Student: How does a binder grip a sheet crowded with arginine and lysine, where the nonpolar patches lie among charges that prefer water? That is the problem on 50S ribosomal protein L38e from Pyrodictium.

The target sequence is: MPVELKSKDEFVKVLERSTECRVKLGYRRVDTEEGSKRIRVLKVKARTPRYLYTIVFDNVDEGIEFVKSIKDKCKNLVVLDNELQDKI

The starting nanobody is: QVQLVESGGGSVQAGGSLRLSCAASGYTYSIDYIAWFRQAPGKGDERVAVIDTYTGRTNYADSVKGRFTISQDNAKNTVYLQMNSLKPEDTALYYCASDGVDGNYEDVDNWGQGTQVTVSS

The predicted pose of the binder on its target:
């Protein structure tokens, strides 16, 4: 089942029981006075036997640095977007 | 390019059944989960069912529990929604979504255009 984590520290804790990490670009919807718009975000996902945990970075560069800092703790890191391949 | 295409909508009388399909294409990776949402006129989006495509685990809104069943055929990259004992209040545009964060429609990356379900009294 999908679950969002808001904290880097909580995400790192679930990595011990994760079997795979995924990194992708995606978006988050933001409602404005002029209507809805989508902002580009980085999503980092950790798959465990019961839950799929996701942490979201509104600052994509911060997210890339986070992934670099934790990638050796992922048993299998999968980068899902070609434009991220050169940065991670 | 990633696409989600819904089919199987239509008009039925109350008590009837319909089966919706959500076919996924253009993915270069396996999808983590698929959710079915519905939007009734003048109402917001309601998540009616979710399947974790890796584990096969499912979750349902209370309004449809016991009447709707979500299932998958991973060989065809397709997810189904079997809708039984339909009620007029089930009338809505039904659509599937993927690549979200916690199953909230606001954070999903991919949406289908939807298929209309109309249930008459």

Tutor: Every structure and effect on binding here is a computed prediction, presumably a reasonable guess, but never a measurement. Numbering runs sequentially along each chain, without an antibody scheme. Residues belong to the binder unless I assign them to the target. Each candidate is built from, and compared with, the best design so far, called the reference.

Student: Do Asp99Leu and Asp107Glu in CDR3 strengthen the binder's hold?

Tutor: No, predicted binding gets far weaker, with no reliable pose. In the reference, Asp99 rests against target Lys24, Asp107 pairs with target Arg28, and both backbones hydrogen-bond to target Lys43. Removing one acid and lengthening the other may spoil that fit.

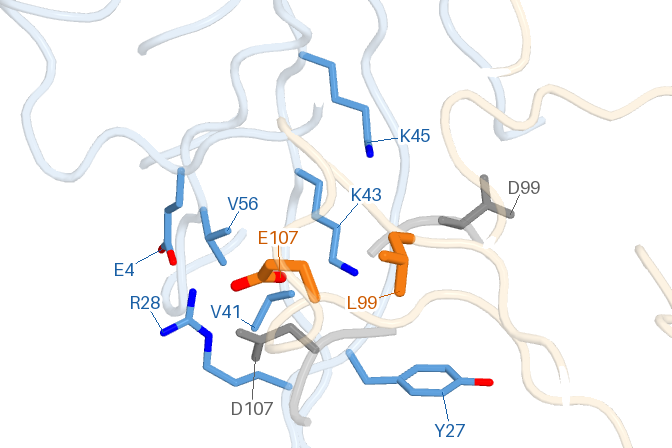
Asp99Leu and Asp107Glu overlaid on the reference pose near target Arg28 and Lys43, with old side chains gray, new ones orange and target residues blue. Only one of the repeated predictions is pictured each time, with dashes for its possible hydrogen bonds; a bond that most other predictions lack is treated as absent in the text.

Student: Is binding gained or reduced with Tyr33Phe, Asn104Ser and Val108Ala?

Tutor: Gained, in the prediction, and this becomes the reference. Phe33 in CDR1 still meets target Pro2 and Leu52, nonpolar partners that may prefer a ring without a hydroxyl. In CDR3, position 104 has no lasting contact either way, while Ala108 loses a backbone hydrogen bond to target Arg38 and grazes target Lys43. No single change can claim the gain.

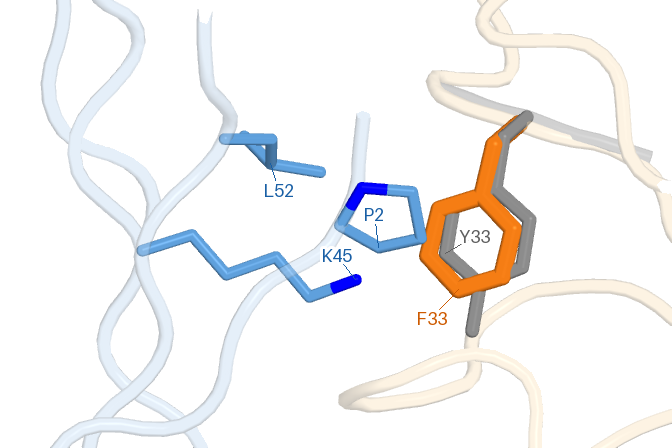
Tyr33Phe beside target Pro2, Lys45 and Leu52.

Student: Do Asp107Gly and Asp109Asn disrupt association with the target?

Tutor: Yes, modelled association suffers. Gly107 gives up the salt bridge to target Arg28. Asn109 hydrogen-bonds to target Tyr27 and Lys43, but lacks aspartate's salt bridges to target Lys24 and Lys43. Neutral contacts, including a new one from Trp111 to target Arg29, apparently cannot replace the charge pairing.

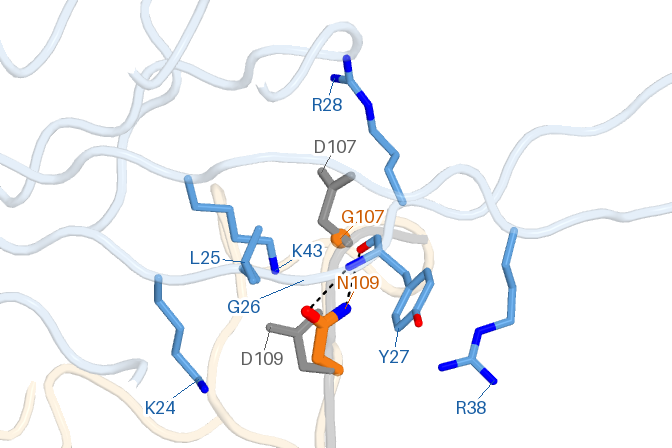
Asp107Gly and Asp109Asn near target Lys24, Arg28 and Lys43.

Student: Do Ser30Asn, Phe33Leu and Val101Ile tighten the hold?

Tutor: No, binding is expected to be much weaker. Yet the partners persist: target Arg22 for position 30, target Pro2 and Leu52 for 33, and target Glu4, Lys43, Thr54 and Val56 for 101. The contacts leave this loss unexplained.

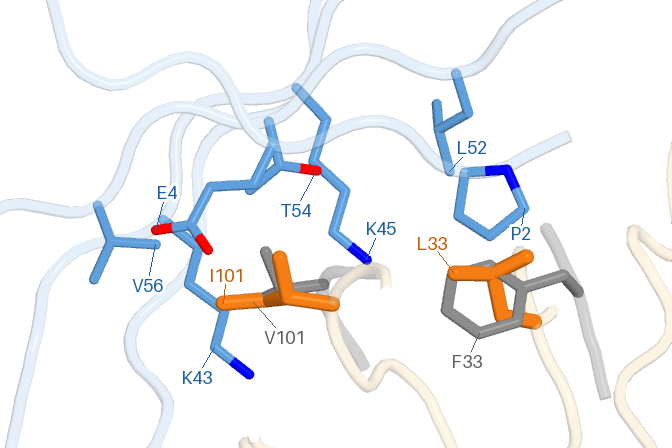
Phe33Leu and Val101Ile among target Pro2, Leu52, Thr54 and Val56.

Student: Is binding gained or reduced with Asp32Glu, Asp52Ile and Tyr54Asp?

Tutor: Sharply reduced, by prediction, and the pose is uncertain. In the reference, Asp32 pairs with target Lys45. In CDR2, Asp52 bonds to the backbone of target Met1 and pairs with target Arg47, against which Tyr54 lies. Isoleucine cannot make those polar bonds, which is one plausible cause.

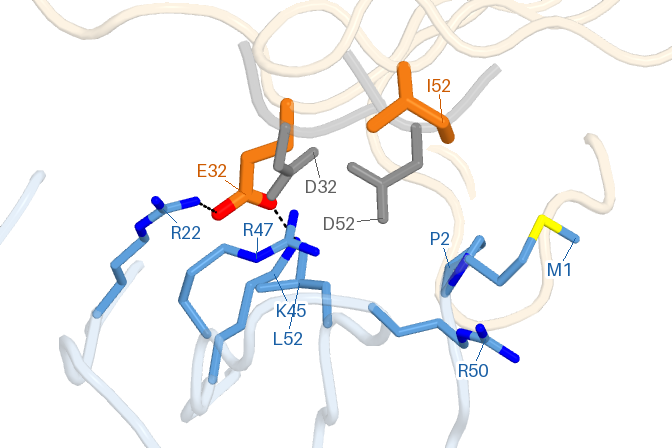
Asp32Glu and Asp52Ile near target Met1, Lys45 and Arg47.

Student: Do Tyr29Ile, Asp52Ser and Gly103Asn disrupt association?

Tutor: Yes, computed association is badly disrupted. Short, neutral Ser52 loses target Met1 and the salt bridge to target Arg47, perhaps the main cost. Ile29 trades target Leu80 for a backbone bond to target Arg22, Asn103 finds no stable partner, and Val101 slips off target Val56.

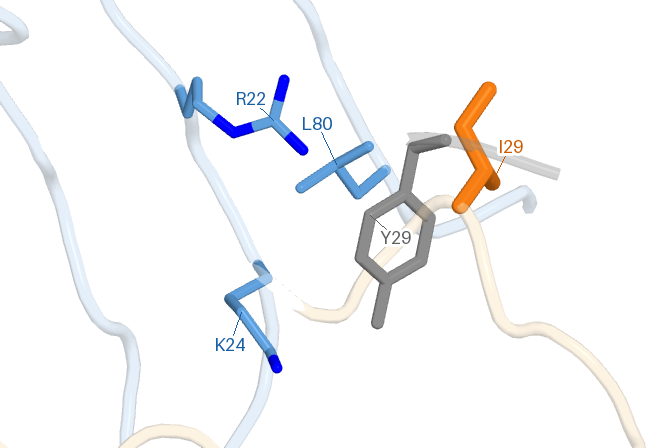
Tyr29Ile near target Arg22, Lys24 and Leu80.

Student: Do Asp99Trp and Gly103Trp strengthen binding?

Tutor: No, predicted binding falls steeply, and no trustworthy pose emerges. Asp99 sits against target Lys24 in the reference, while Gly103 just brushes target Pro2. Bulky indole rings may crowd the interface or reshape CDR3.

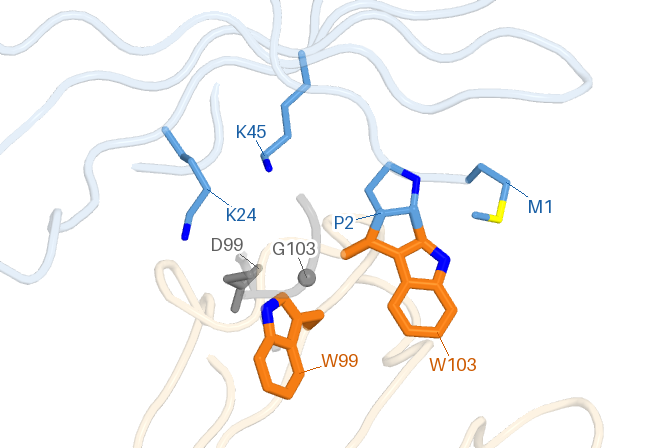
Asp99Trp and Gly103Trp near target Pro2, Lys24 and Lys45.

Student: Does binding rise or fall with Phe33Tyr and Thr55Ala?

Tutor: It is predicted to fall. Position 33 keeps target Pro2 and Leu52, and position 55 still skims target Arg47, Pro49 and Arg50. Phenylalanine again belongs to the better design, hinting that the hydroxyl is unwelcome, though neither comparison isolates it.

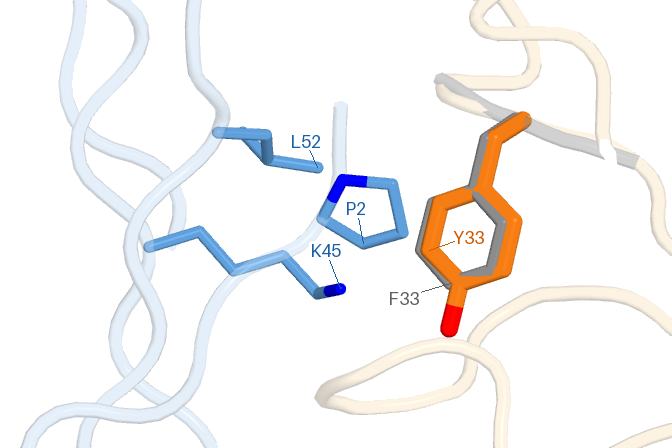
Phe33Tyr beside target Pro2, Lys45 and Leu52.

Student: Do Tyr29Glu, Asp102Gly and Tyr105Pro disturb association?

Tutor: No, modelled association is about the same, so the reference stays. Gly102 removes a negative charge near target Glu4. That relief may offset lost packing, as Glu29 leaves target Leu80 for a backbone bond to target Arg22 and Pro105 scarcely reaches target Arg29.

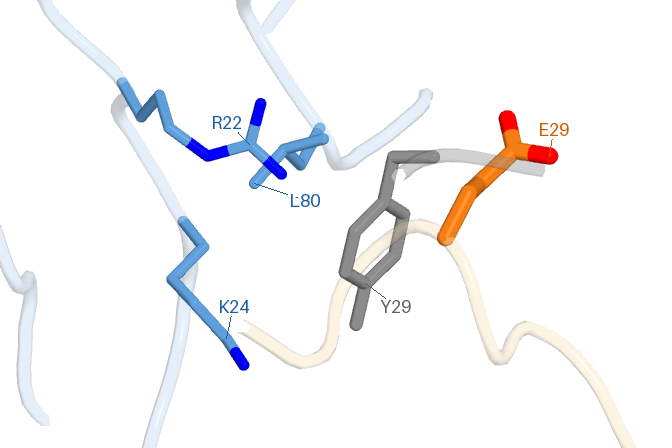
Tyr29Glu near target Arg22, Lys24 and Leu80.

Student: Do Thr55Ser and Arg57Asp in CDR2 strengthen the hold?

Tutor: Yes, predicted binding strengthens, and both changes enter the reference. Arg57 puts a positive charge beside target Arg50, whereas Asp57 forms a salt bridge with it and still touches target Met1. Turning repulsion into attraction is the likely reason, though Ser55, with only glancing contacts, may contribute. Tyr54 also picks up target Pro49.

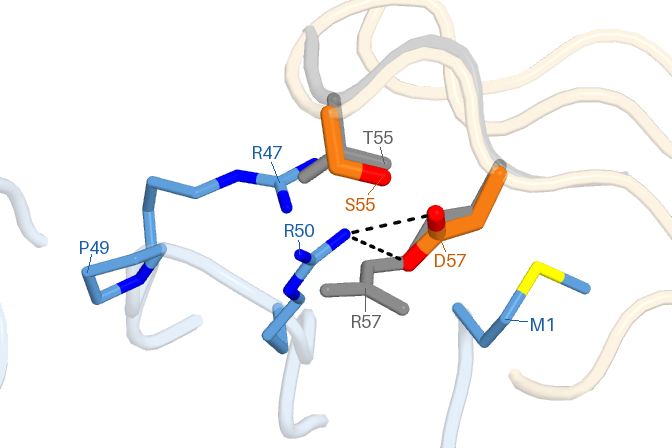
Thr55Ser and Arg57Asp near target Met1, Pro49 and Arg50.

Student: Is binding gained or reduced with Asp57Val and Asp99Asn?

Tutor: Greatly reduced in the prediction, with no dependable pose. Valine cannot keep the salt bridge to target Arg50, and asparagine preserves aspartate's size beside target Lys24 but not its charge. Losing acids on this basic surface probably hurts.

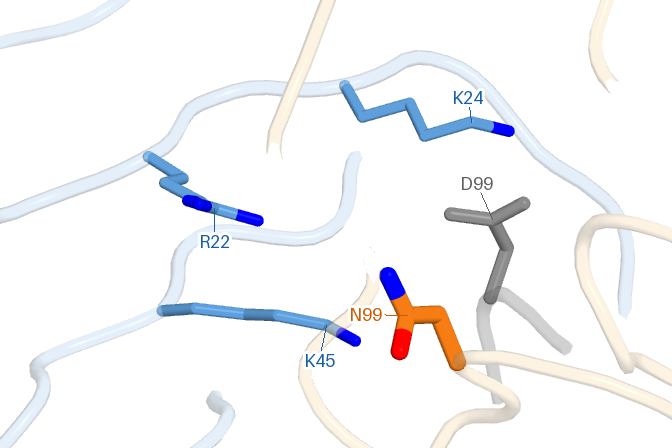
Asp99Asn overlaid on the reference pose near target Arg22, Lys24 and Lys45.

Student: Do Tyr29Met, Asp52Phe and Thr58Val disrupt association?

Tutor: Yes, severely, and the prediction cannot place the binder with confidence. In the reference, Tyr29 leans on target Leu80 and Thr58 hardly meets target Met1. I suspect Phe52 most, since a large nonpolar ring cannot reproduce aspartate's bonds to target Met1 and Arg47.

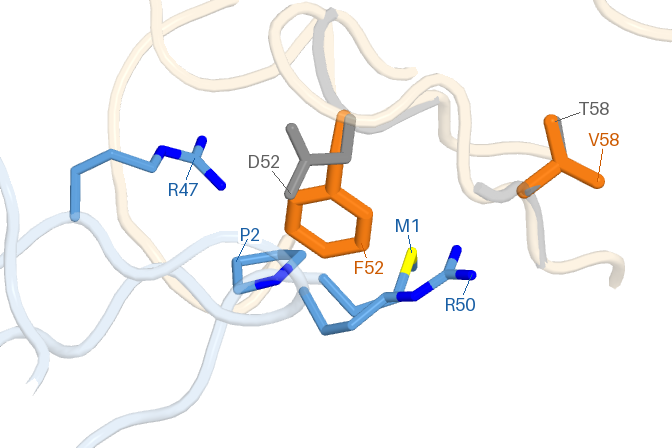
Asp52Phe and Thr58Val overlaid on the reference pose near target Met1 and Arg47.

Student: Do Tyr54Ala, Val101Ile and Asp102Trp improve the grip?

Tutor: No, computed binding is far weaker. Ala54 loses the ring's packing against target Arg47 and Pro49. Ile101 leaves valine's site for target Pro2, Trp102 takes up target Glu4 and Thr54, and Gly100 loses its bond to target Lys45. New salt bridges from Asp32 and Asp99 apparently cannot compensate for this rearrangement.

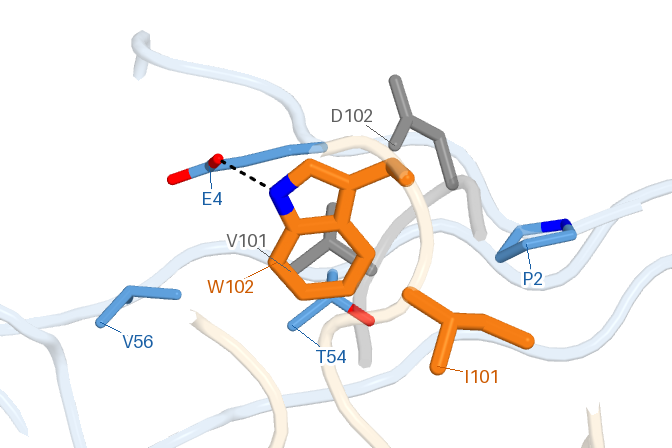
Val101Ile and Asp102Trp near target Pro2, Glu4 and Thr54, with the reference overlaid on the new pose.

Student: Is binding gained or reduced with Asp57Leu, Asp99Gly and Val101Pro?

Tutor: Reduced, as modelled. Pro101 keeps valine's partners and adds backbone bonds with target Val3 and Glu4. However, Leu57 touches target Arg50 without a salt bridge, Gly99 lacks a side chain to meet target Lys24, and Gly100 releases target Lys45. Those losses seem to outweigh the additions.

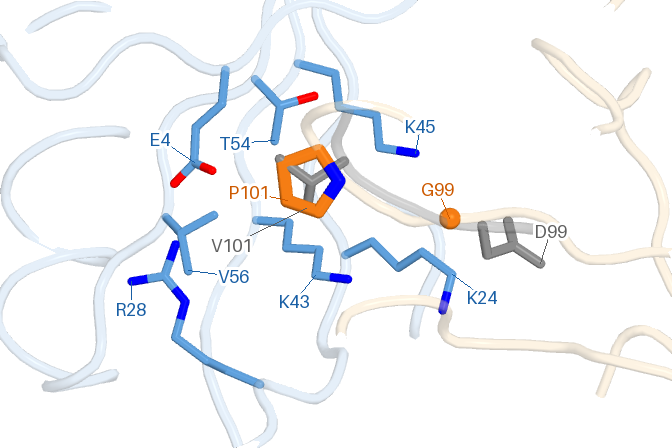
Asp99Gly and Val101Pro near target Glu4, Lys24 and Lys43.

Student: Do Tyr29Glu and Ser55Thr interfere with association?

Tutor: Yes, predicted association weakens. Glu29 again exchanges target Leu80 for Arg22, Ser30 shifts to target Lys24, and Asp52 loses its hydrogen bond to target Met1. Thr55 stays peripheral. Since Tyr29Glu also appears in a candidate that holds level, it cannot simply take the blame.

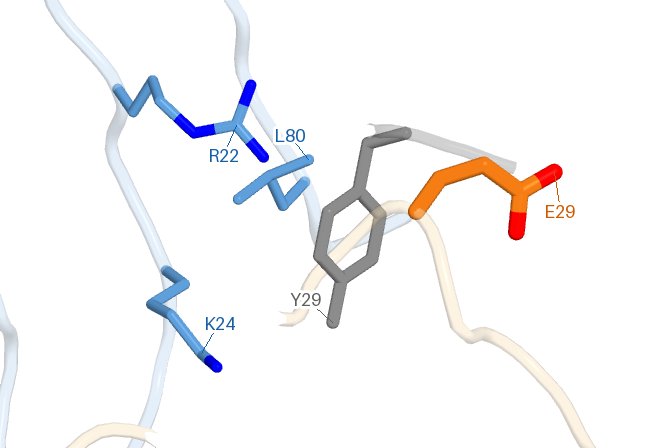
Tyr29Glu beside target Arg22, Lys24 and Leu80.

Student: Do Val101Arg and Glu106Trp strengthen the hold?

Tutor: No, expected binding drops a long way. Arg101 gains a salt bridge to target Glu4, but loses target Lys43 and approaches target Arg28, whose like charge may cancel the benefit. Trp106 still lies against target Arg29, but the bond between their backbones is gone.

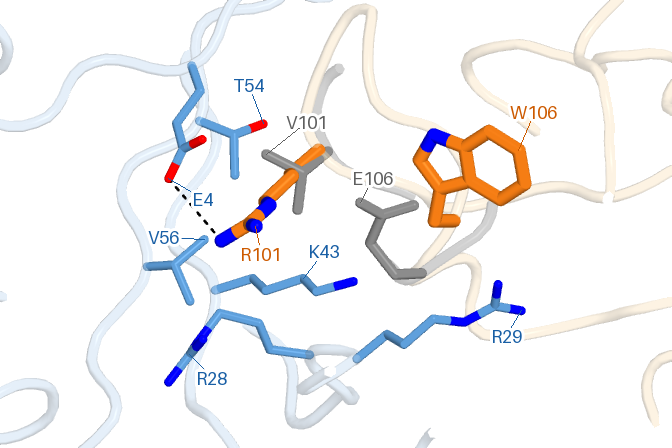
Val101Arg and Glu106Trp near target Glu4, Arg28 and Arg29.

Student: Does binding rise or fall with Asp32Glu and Asp52Ser?

Tutor: It falls heavily in the prediction, leaving the pose unresolved. Glutamate keeps the charge but may be too long for Asp32's place by target Lys45 and Leu52. Serine cannot form a salt bridge with target Arg47, and both candidates carrying Ser52 fare very poorly.

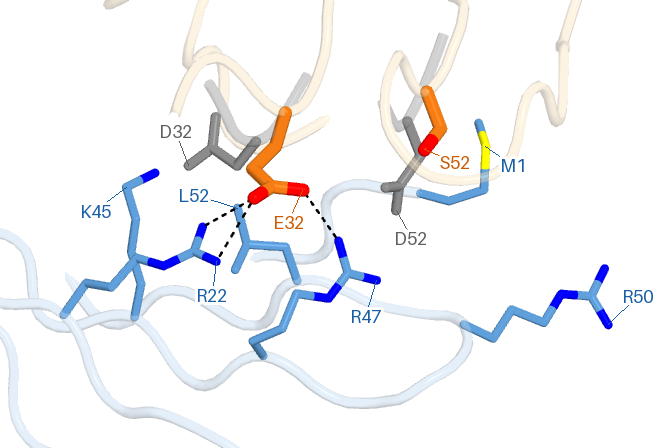
Asp32Glu and Asp52Ser near target Lys45, Arg47 and Leu52.

Student: Do Asp52Gln, Val101Trp and Glu106Trp disrupt association?

Tutor: Yes, computed association is strongly disrupted, without a credible pose. Glutamine removes the charge facing target Arg47, while tryptophans replace compact Val101 by target Val56 and acidic Glu106 by target Arg29. Lost attraction and crowding could both matter.

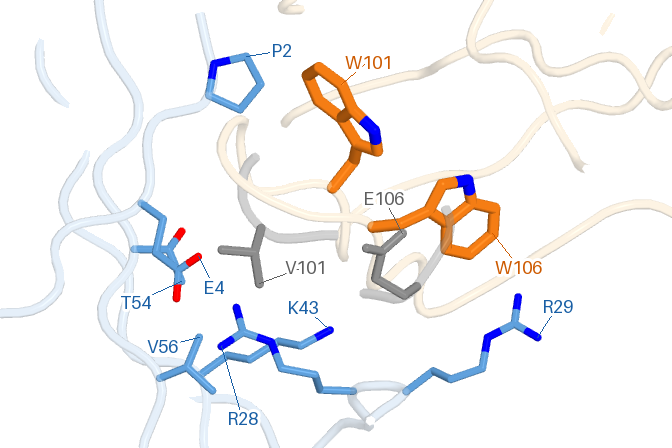
Val101Trp and Glu106Trp overlaid on the reference pose near target Glu4, Arg29 and Val56.

Student: Do Tyr29Ile and Gly100Ala strengthen binding?

Tutor: No, predicted binding gets weaker. Ile29 swaps target Leu80 for a backbone bond to target Arg22, although binder Tyr27 takes over the leucine contact. Ala100 loses glycine's backbone bond to target Lys45, perhaps because its methyl group restricts the loop.

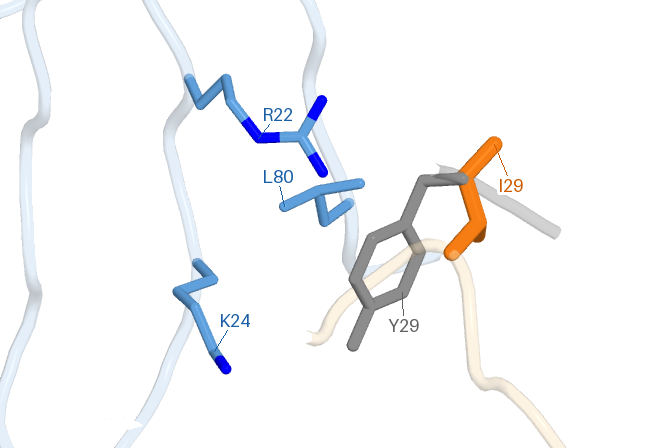
Tyr29Ile beside target Arg22, Lys24 and Leu80.

Student: Which design comes out best overall?

Tutor: The one carrying Tyr33Phe, Thr55Ser, Arg57Asp, Asn104Ser and Val108Ala. It is predicted to bind far better than the start, with a confidently modelled interface.

Its sequence is: QVQLVESGGGSVQAGGSLRLSCAASGYTYSIDFIAWFRQAPGKGDERVAVIDTYSGDTNYADSVKGRFTISQDNAKNTVYLQMNSLKPEDTALYYCASDGVDGSYEDADNWGQGTQVTVSS

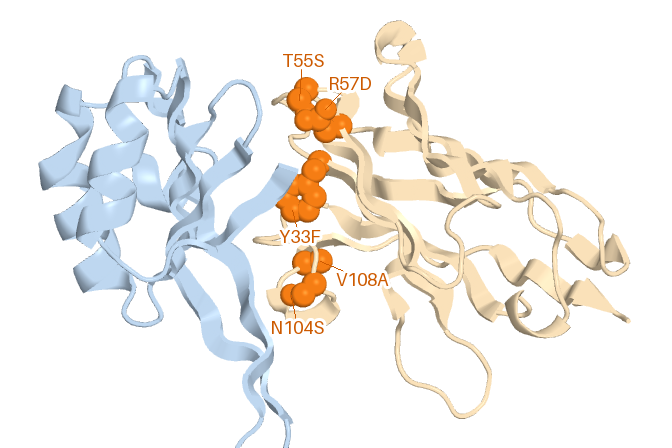
The final complex, with the target pale blue, the binder pale orange and side chains that differ from the start as orange spheres.

Student: So what does this target want from a binder?

Tutor: The predictions favor short acids facing its basic residues: Asp32 at target Lys45, Asp52 at target Arg47, Asp57 at target Arg50, Asp99 beside target Lys24, and Asp109 at target Lys24 and Lys43. Between those charges, they favor closely fitted packing, with Phe33 on target Pro2 and Leu52, Tyr54 on target Arg47 and Pro49, and compact Val101 by target Thr54 and Val56. CDR3 also holds on through its backbone, at Asp99, Gly100, Glu106 and Asp107.

Changes always come in groups here, so each preference is an inference. Still, the predictions argue against neutralizing the paired acids, especially Asp52, placing a positive charge beside target Arg28 or Arg50, and adding bulk at binder positions 99 to 101.